User: A lone tryptophan sits in the site that a 92-residue minibinder is modelled to cover on the CAP domain-containing protein of Hankyongella ginsenosidimutans.

Target: MGALSEDPALTEAANQQAREMALQGQLTHVDDKGGTFVERAIGAQYSGQPRAENLAWQQKSATHAATAWLNSPAHQHNILLPDVDDAGFGYACNPETGRFWVLVLGRRGQALLGPLISATPYRTDLAADKEIKAAQIVRVRRRQGPRPGRAGRPE

Starting binder: MSIDDLLSLILASGLNDDESEKELKKTYEKSLSREEQREMDKEAKKLVKNGDYEKLADKFMDEDDDDYEVTVIKKGDSATILFDNGFAIYLP

Predicted complex (target, then binder):
């Protein structure tokens, strides 16, 4: 018996981000509210701990998206996380921007109900800002030559 | 997640292709062992704690990738890491 369950809140979070990417026409983990998969899952009433998100763009089927993820070490790592119990799989298609696939993974059990973090400067609670001291954005740039090969795109 | 779990999840979508299912199973058979997965997770947590984000990116980005952006959102001992290649993980 597999331990994994489809979770409606994670599925809603996954579908929200798939639709967001289809509207924008780009691969992104951040929605129009500055939220990540953590905020979307909790906002959709997921009761466990959101753990991971995989995104894919342009694959013509769910199995192609999953295969692309397994061919990418980082995305594969997420799929193989040992403490994941719940998942949501989302999809959106826009004829102008293509197909977007989202997998959101969670650990069942009581979530830590601490403050949520936004990836943007949008503030909803000034008192909570004192607890978000170490939020930072780091750009890492490597010059290996031009190669498209991301799991979120066709192999 | 086992291959059966992965297939059950994505097959429920109704958006699958029978021909590609064989390729998915073959690709899964080549995936990391549980021990390799555990070590990779352990190292990721250490690299985030030490602020060594260049090494973190080296561990998770494909060799073929050119430019990318990593966003690290820390809160206390936990962190959310976003890669612009569609990989994101919460490290408690």

How are mutations of this binder judged?

Model: Structures and binding effects alike come from computed models of the complex, not from measurements. Each round is compared with the reference, the best design so far.

User: Say what Thr71 to Gln with Phe87 to Leu does to the interaction.

Model: It loosens the predicted interaction. On the binder's third strand, Leu87 still lies against target Ala74, His75 and Asn78, but loses its backbone hydrogen bond to His75. Binder position 71 only grazes the target either way, so the smaller side chain at 87 is the likelier cause, though it is not isolated.

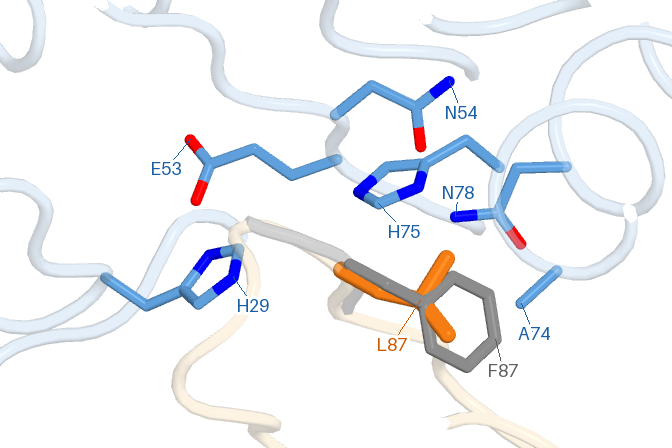
Phe87 to Leu near target His29, Ala74, His75 and Asn78, with the old side chain gray, the new one orange and target residues blue. Throughout, dashed lines are the polar contacts of just the one model drawn; the discussion ignores those that don't recur across predictions.

User: Do Leu24 to Trp and Tyr53 to Asp tend to improve or spoil binding?

Model: They tend to spoil predicted binding. Trp24, on the binder's second helix, keeps leucine's contacts with target Ala66, Thr67 and Leu70 and adds a hydrogen bond to Thr67. On the fourth helix, Asp53 touches target Val138 but no longer Gln136, and a short acid may cover that strand poorly.

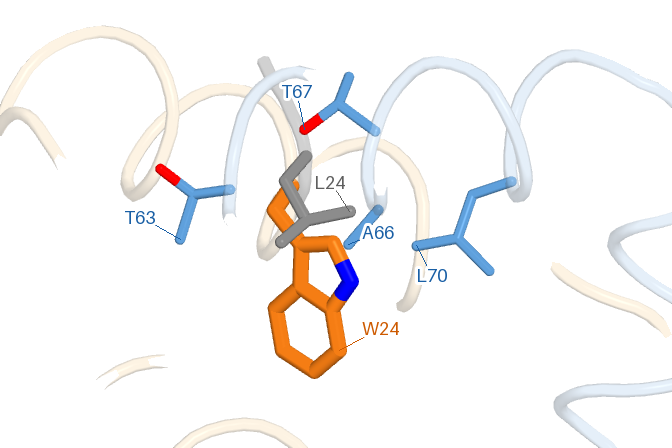
Leu24 to Trp beside target Ala66, Thr67 and Leu70.

User: Does a variant with Asp17 to Ser, Thr27 to Ile and Ile89 to Phe retain less affinity than the reference?

Model: Yes, it is predicted to retain less. Binder loop residue 17 gives up a hydrogen bond to target Thr63 and contact with His64. Binder Ile27 reaches more of the helix around target Leu70, while the ring at 89 trades target Leu81 for Ala52. Either loss could matter.

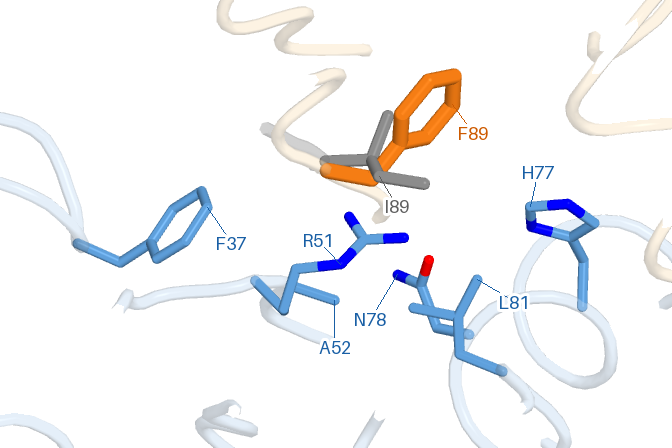
Ile89 to Phe near target Ala52, His77 and Leu81.

User: What do Leu15 to Lys and Leu82 to Ala do to the interaction?

Model: Nothing notable; the modelled interaction holds, and the reference stays. Binder Lys15 keeps the backbone bond to target Ala62 and rests on Tyr91 and that lone tryptophan, Trp101, plausibly using its hydrocarbon stem. Binder Ala82 keeps target His29 but lets go of Thr36, which binder Thr80 now touches.

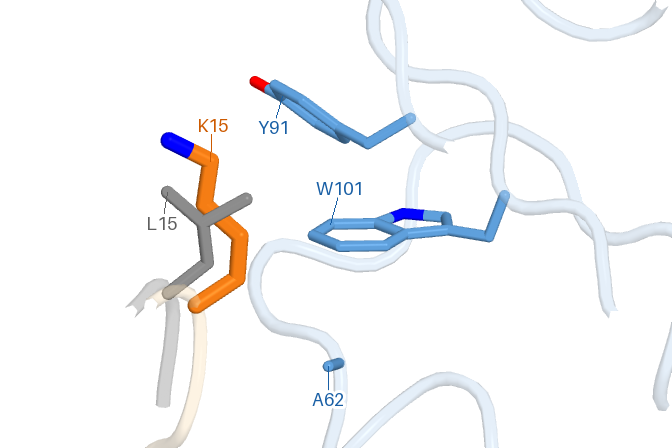
Leu15 to Lys with target Ala62, Tyr91 and Trp101.

User: Tell me whether Leu9 to Met, Phe60 to Ala and Phe87 to Trp improve or spoil binding.

Model: They are expected to spoil it. Binder Met9 keeps leucine's partners, and Trp87 adds hydrogen bonds to target Ala74 and Asn78. However, removing the ring at 60, on the fourth helix, largely removes its packing against target Ala74 and His77, which may outweigh those bonds.

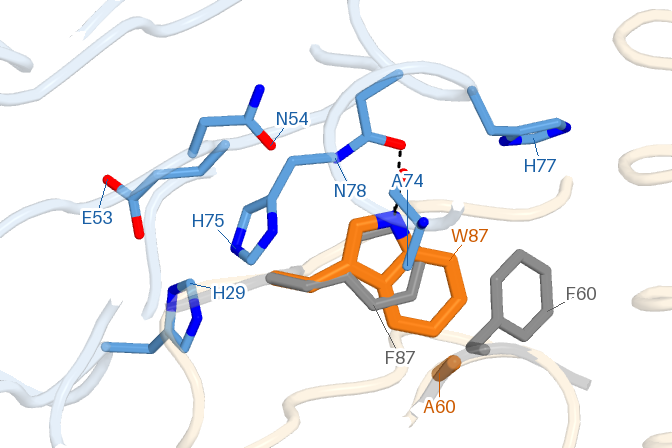
Phe87 to Trp and Phe60 to Ala around target Ala74, His75, His77 and Asn78.

User: With Gln37 to Arg and Ile89 to Phe, is affinity lower than the reference's?

Model: Yes, predicted affinity is lower. Gln37, on the binder's third helix, touches and hydrogen-bonds to target His77; arginine leaves that histidine and bonds to the backbone of target Leu80. Binder Phe89 again exchanges target Leu81 for Ala52. Both replacements may be too large here.

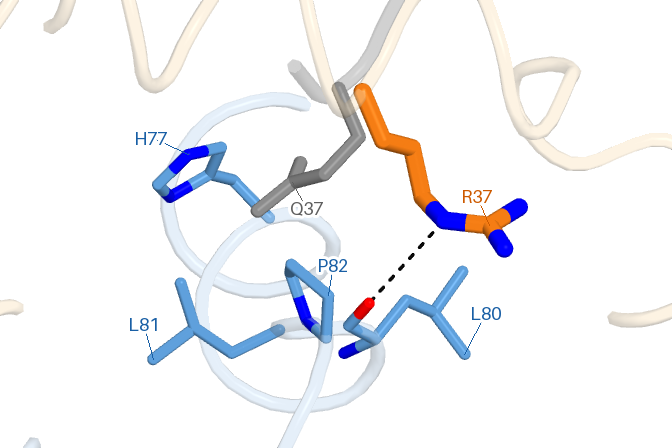
Gln37 to Arg beside target His77, Leu80 and Leu81.

User: Say what Ile10 to Leu with Ser20 to Ala does.

Model: It tightens the predicted interaction, and both mutations enter the reference. Leu10, on the binder's first helix, keeps target Ala62, Thr63 and Phe89 and also reaches Ala66. Binder Ala20 loses serine's hydrogen bond but stays against target Thr63 and His64. Better nonpolar fit and alanine's preference for helices could both contribute.

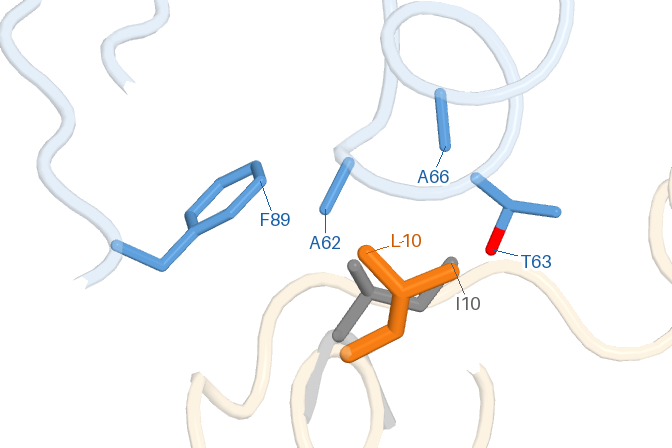
Ile10 to Leu among target Ala62, Thr63, Ala66 and Phe89.

User: Do Asp17 to Asn, Ala57 to Gly and Ala88 to Lys help or harm binding?

Model: They harm predicted binding severely, and no reliable complex emerges to show new contacts. In the reference, binder Asp17 bonds to target Thr63, binder Ala57 touches target Val140, and binder Ala88 tucks against target His29 and Phe37 while pairing with Glu53. Lysine may not fit that snug spot, though the other mutations could share the blame.

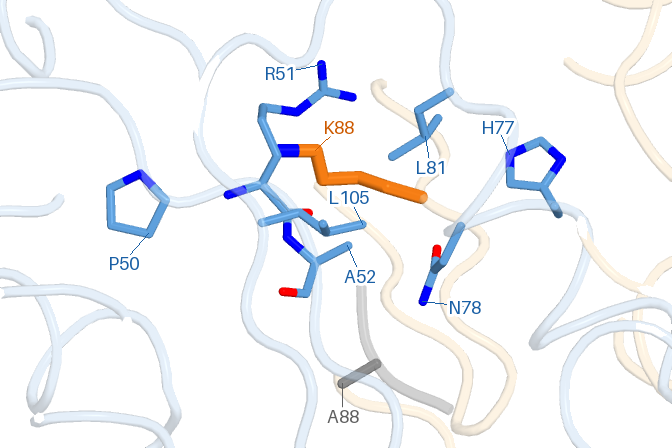
Ala88 to Lys, laid onto the reference pose, near target Arg51, Ala52, Asn78 and Leu81.

User: Do Leu24 to Tyr, Lys74 to Tyr and Phe83 to Glu leave less affinity?

Model: Yes, far less is predicted, and the binder's placement becomes uncertain. In the reference, binder Leu24 meets target Thr63, Ala66 and Thr67, binder Phe83 makes a backbone hydrogen bond to target His29, and binder Lys74 is peripheral. A ring at 24 may crowd the target helix, or a charge at 83 may unsettle the binder's strand.

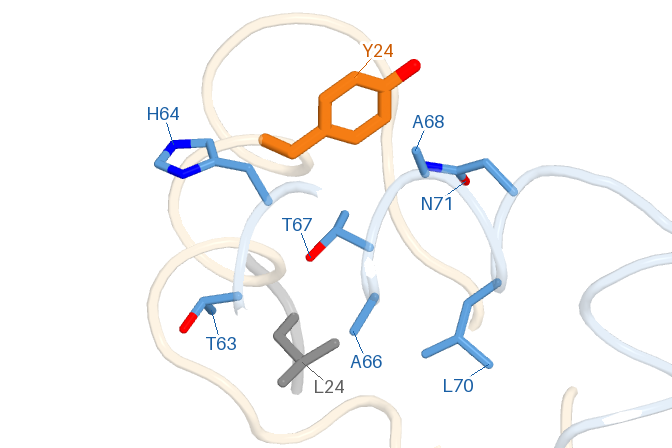
Leu24 to Tyr, laid onto the reference pose, by target Thr63, Ala66, Thr67 and Leu70.

User: What happens to the interaction with Asp5 to Tyr and Phe60 to Gln?

Model: It loosens greatly in the model, and the binder shifts. Tyr5, on its first helix, touches target Ala3 and Leu4 but lacks aspartate's hydrogen bond to the Leu4 backbone. Binder Gln60 keeps target Ala74 and loses His77. Weakening two separate anchors may explain the movement.

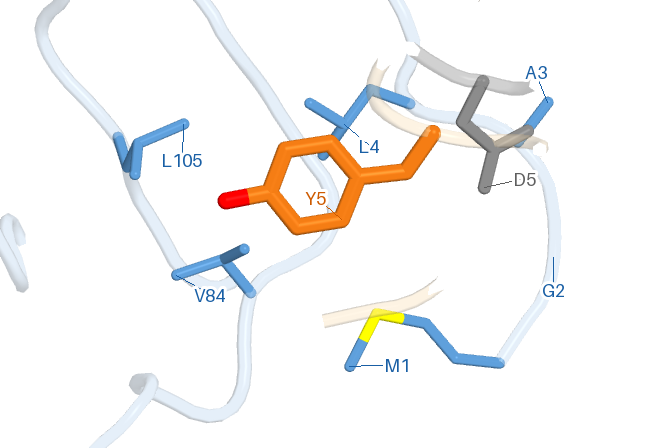
Asp5 to Tyr next to target Ala3 and Leu4.

User: Do Asp62 to Lys and Leu82 to Met tend to improve or spoil binding?

Model: They seem to do neither in the predictions, so neither is kept. Binder loop residue 62 loses its hydrogen bond to target Ser72 and finds no lasting partner. On the second strand, Met82 adds target Val30 to His29 and Thr36. Both positions look tolerant, unless the effects cancel.

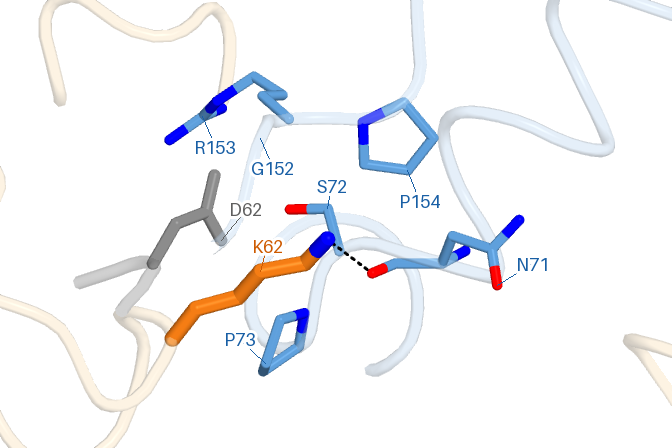
Asp62 to Lys near target Asn71, Ser72 and Pro73.

User: Does the variant with Phe60 to Arg, Asp66 to Trp and Tyr90 to Asp retain less affinity?

Model: Yes, far less is expected, with no trustworthy arrangement of the complex. In the reference, binder Phe60 covers target Ala74 and His77, binder Asp66 pairs with the backbone of target Arg142 and Arg143, and binder Tyr90 lies on target Gln49 and Arg51. Replacing two interface rings with charges, and removing an acid beside arginines, could each be costly.

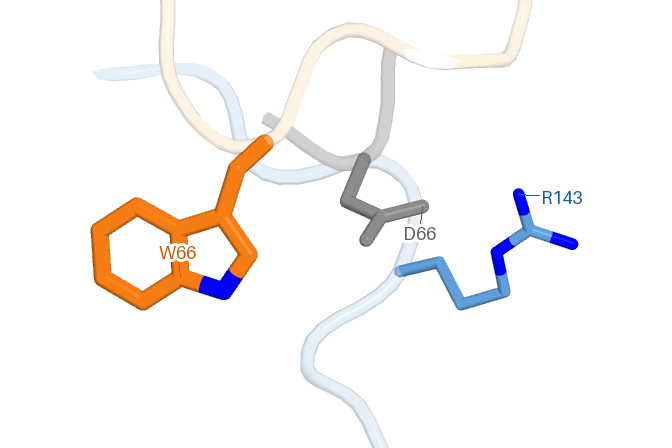
Asp66 to Trp, laid onto the reference pose, beside target Arg143.

User: Say what Leu15 to His with Thr27 to Tyr does.

Model: Little changes in predicted binding, and the reference stands. Binder His15 loses the backbone bond to target Ala62 and the contacts with Tyr91 and Trp101. On the second helix, Tyr27 keeps target Leu70, reaches Gln76 and hydrogen-bonds to Asn71, perhaps offsetting the loss.

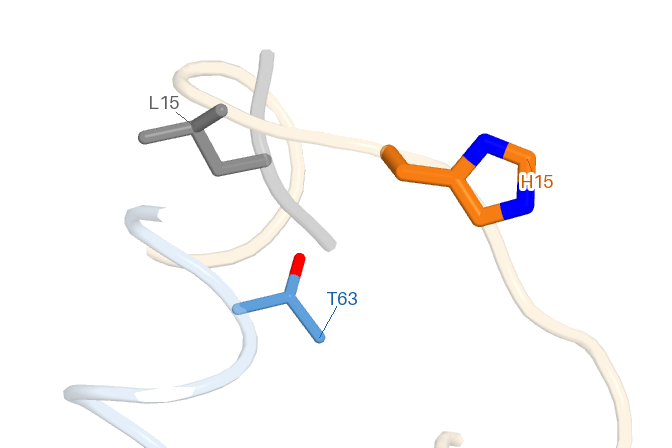
Leu15 to His near target Thr63, with the old binder laid onto the new pose.

User: Is binding improved or spoiled by Asp5 to Ser and Glu23 to Gln?

Model: It is predicted to be spoiled. Binder Ser5 still bonds to the backbone of target Leu4, and binder position 23 only brushes target Thr67 either way. The contacts do not explain this result, although both mutations remove a negative charge.

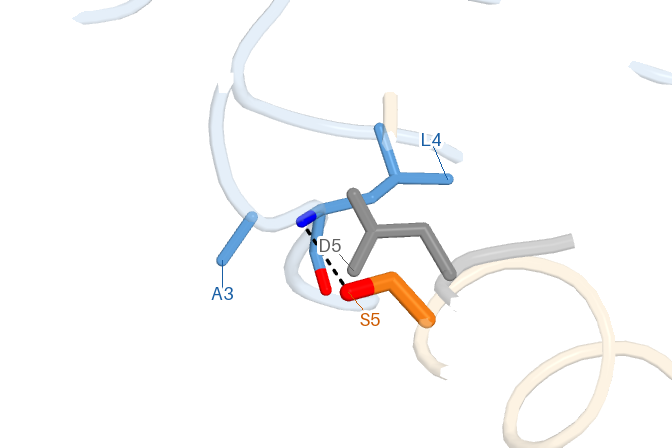
Asp5 to Ser with target Ala3 and Leu4.

User: Do Asp5 to Glu and Gln37 to Val leave less affinity than the reference has?

Model: No, the variant holds more predicted affinity and becomes the reference. Binder Glu5 preserves the charge and the bond to target Leu4. Binder Val37 gives up the hydrogen bond to target His77 but still touches it and Leu80, and adds Leu81. A compact nonpolar side chain plausibly suits those leucines, though neither mutation is tested alone.

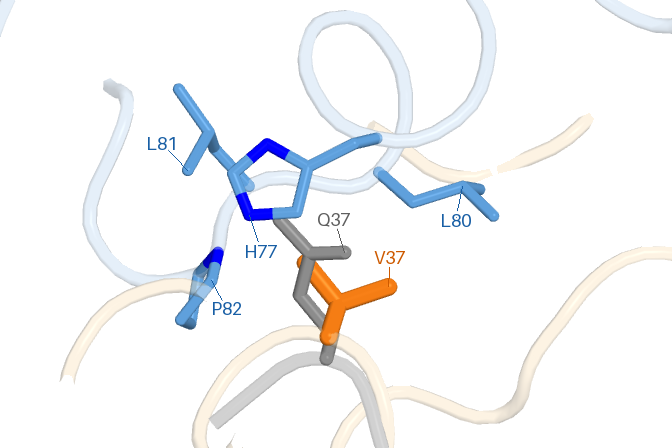
Gln37 to Val beside target His77, Leu80 and Leu81.

User: What do Tyr68 to Met, Lys75 to Asp and Ile89 to Leu do to the interaction?

Model: They tighten it in the model, and all three are carried forward. On the binder's first strand, Met68 pairs with the backbone of target Val140, which tyrosine only skims. Binder Leu89 contacts target His77 in place of Leu81. Binder Asp75 loses lysine's salt bridge to target Glu131 and contact with Ala119, so these appear dispensable in this combination.

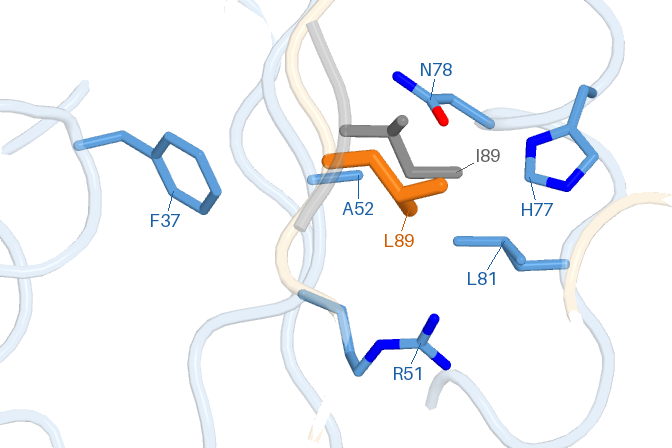
Ile89 to Leu near target His77, Asn78 and Leu81.

User: Do Ser31 to Phe, Val37 to Arg and Asp58 to Glu improve or spoil binding?

Model: They spoil predicted binding badly. Binder Phe31 extends its contact from target Gln76 to Leu70 and Leu80, but binder Arg37 loses target His77 and Leu81. Glu58, on the fourth helix, loses aspartate's salt bridge to target Arg142. Arginine at 37 again abandons the histidine, suggesting a poor fit without proving it the cause.

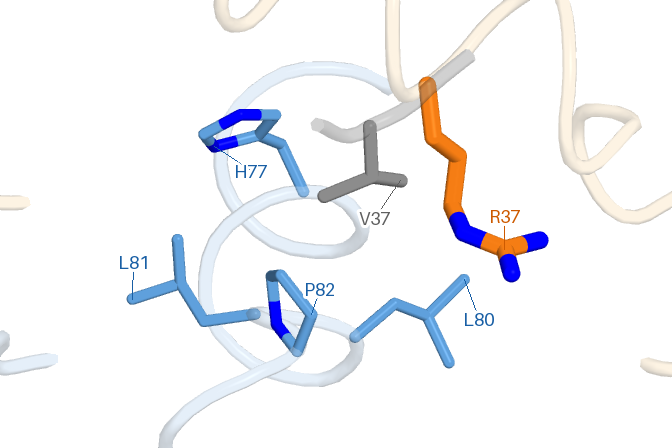
Val37 to Arg by target His77, Leu80 and Leu81.

User: Does the variant with Ser13 to Ala and Met61 to Leu retain less affinity?

Model: Yes, its computed affinity is lower. Binder Ala13 scarcely reaches target Phe89, which serine contacts, and binder Leu61 mostly loses methionine's hold on target Arg142. Both replacements may simply be too short.

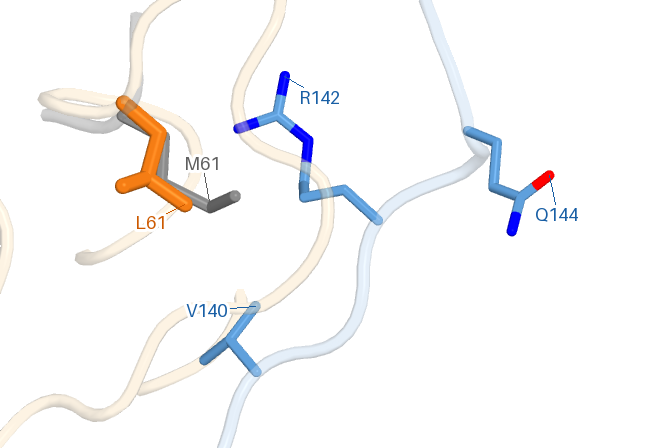
Met61 to Leu near target Val140, Arg142 and Gln144.

User: Which design is best overall?

Model: It is the one combining Asp5 to Glu, Ile10 to Leu, Ser20 to Ala, Gln37 to Val, Tyr68 to Met, Lys75 to Asp and Ile89 to Leu. Its predicted binding is far better than the starting binder's, and its interface is modelled with confidence.

Final binder: MSIDELLSLLLASGLNDDEAEKELKKTYEKSLSREEVREMDKEAKKLVKNGDYEKLADKFMDEDDDDMEVTVIKDGDSATILFDNGFALYLP

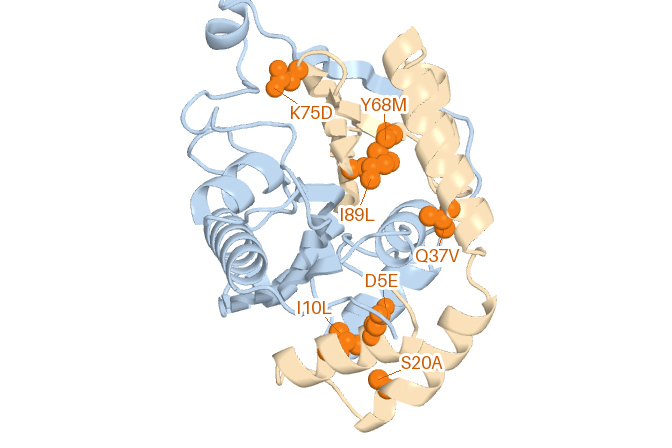
The final complex, with the target pale blue, the binder pale orange and side chains that differ from the start as orange spheres.

User: What does this target want from a binder?

Model: The predictions favor two stretches of backbone pairing: binder 68, 70 and 72 with target Val140, Val138 and Gln136, and binder 86, 88 and 90 with target Leu55, Glu53 and Arg51. Along the latter, they favor keeping Phe87, a small Ala88 and an aromatic Tyr90.

They also favor modest nonpolar side chains against the target's helices: binder Leu10, Ala20 and Leu24 around target Thr63, and binder Val37 and Leu89 joining the Phe60 ring around target His77. An acid suits binder position 5, and binder Asp58 and Met61 suit target Arg142. Binder positions 15 and 82 appear more forgiving.

Designs fare worse in the predictions with arginine at 37, aromatic rings at 24 or 89, lysine at 88, or no phenylalanine at 60 or 87. Because every round changes several residues together, each of these preferences remains an inference.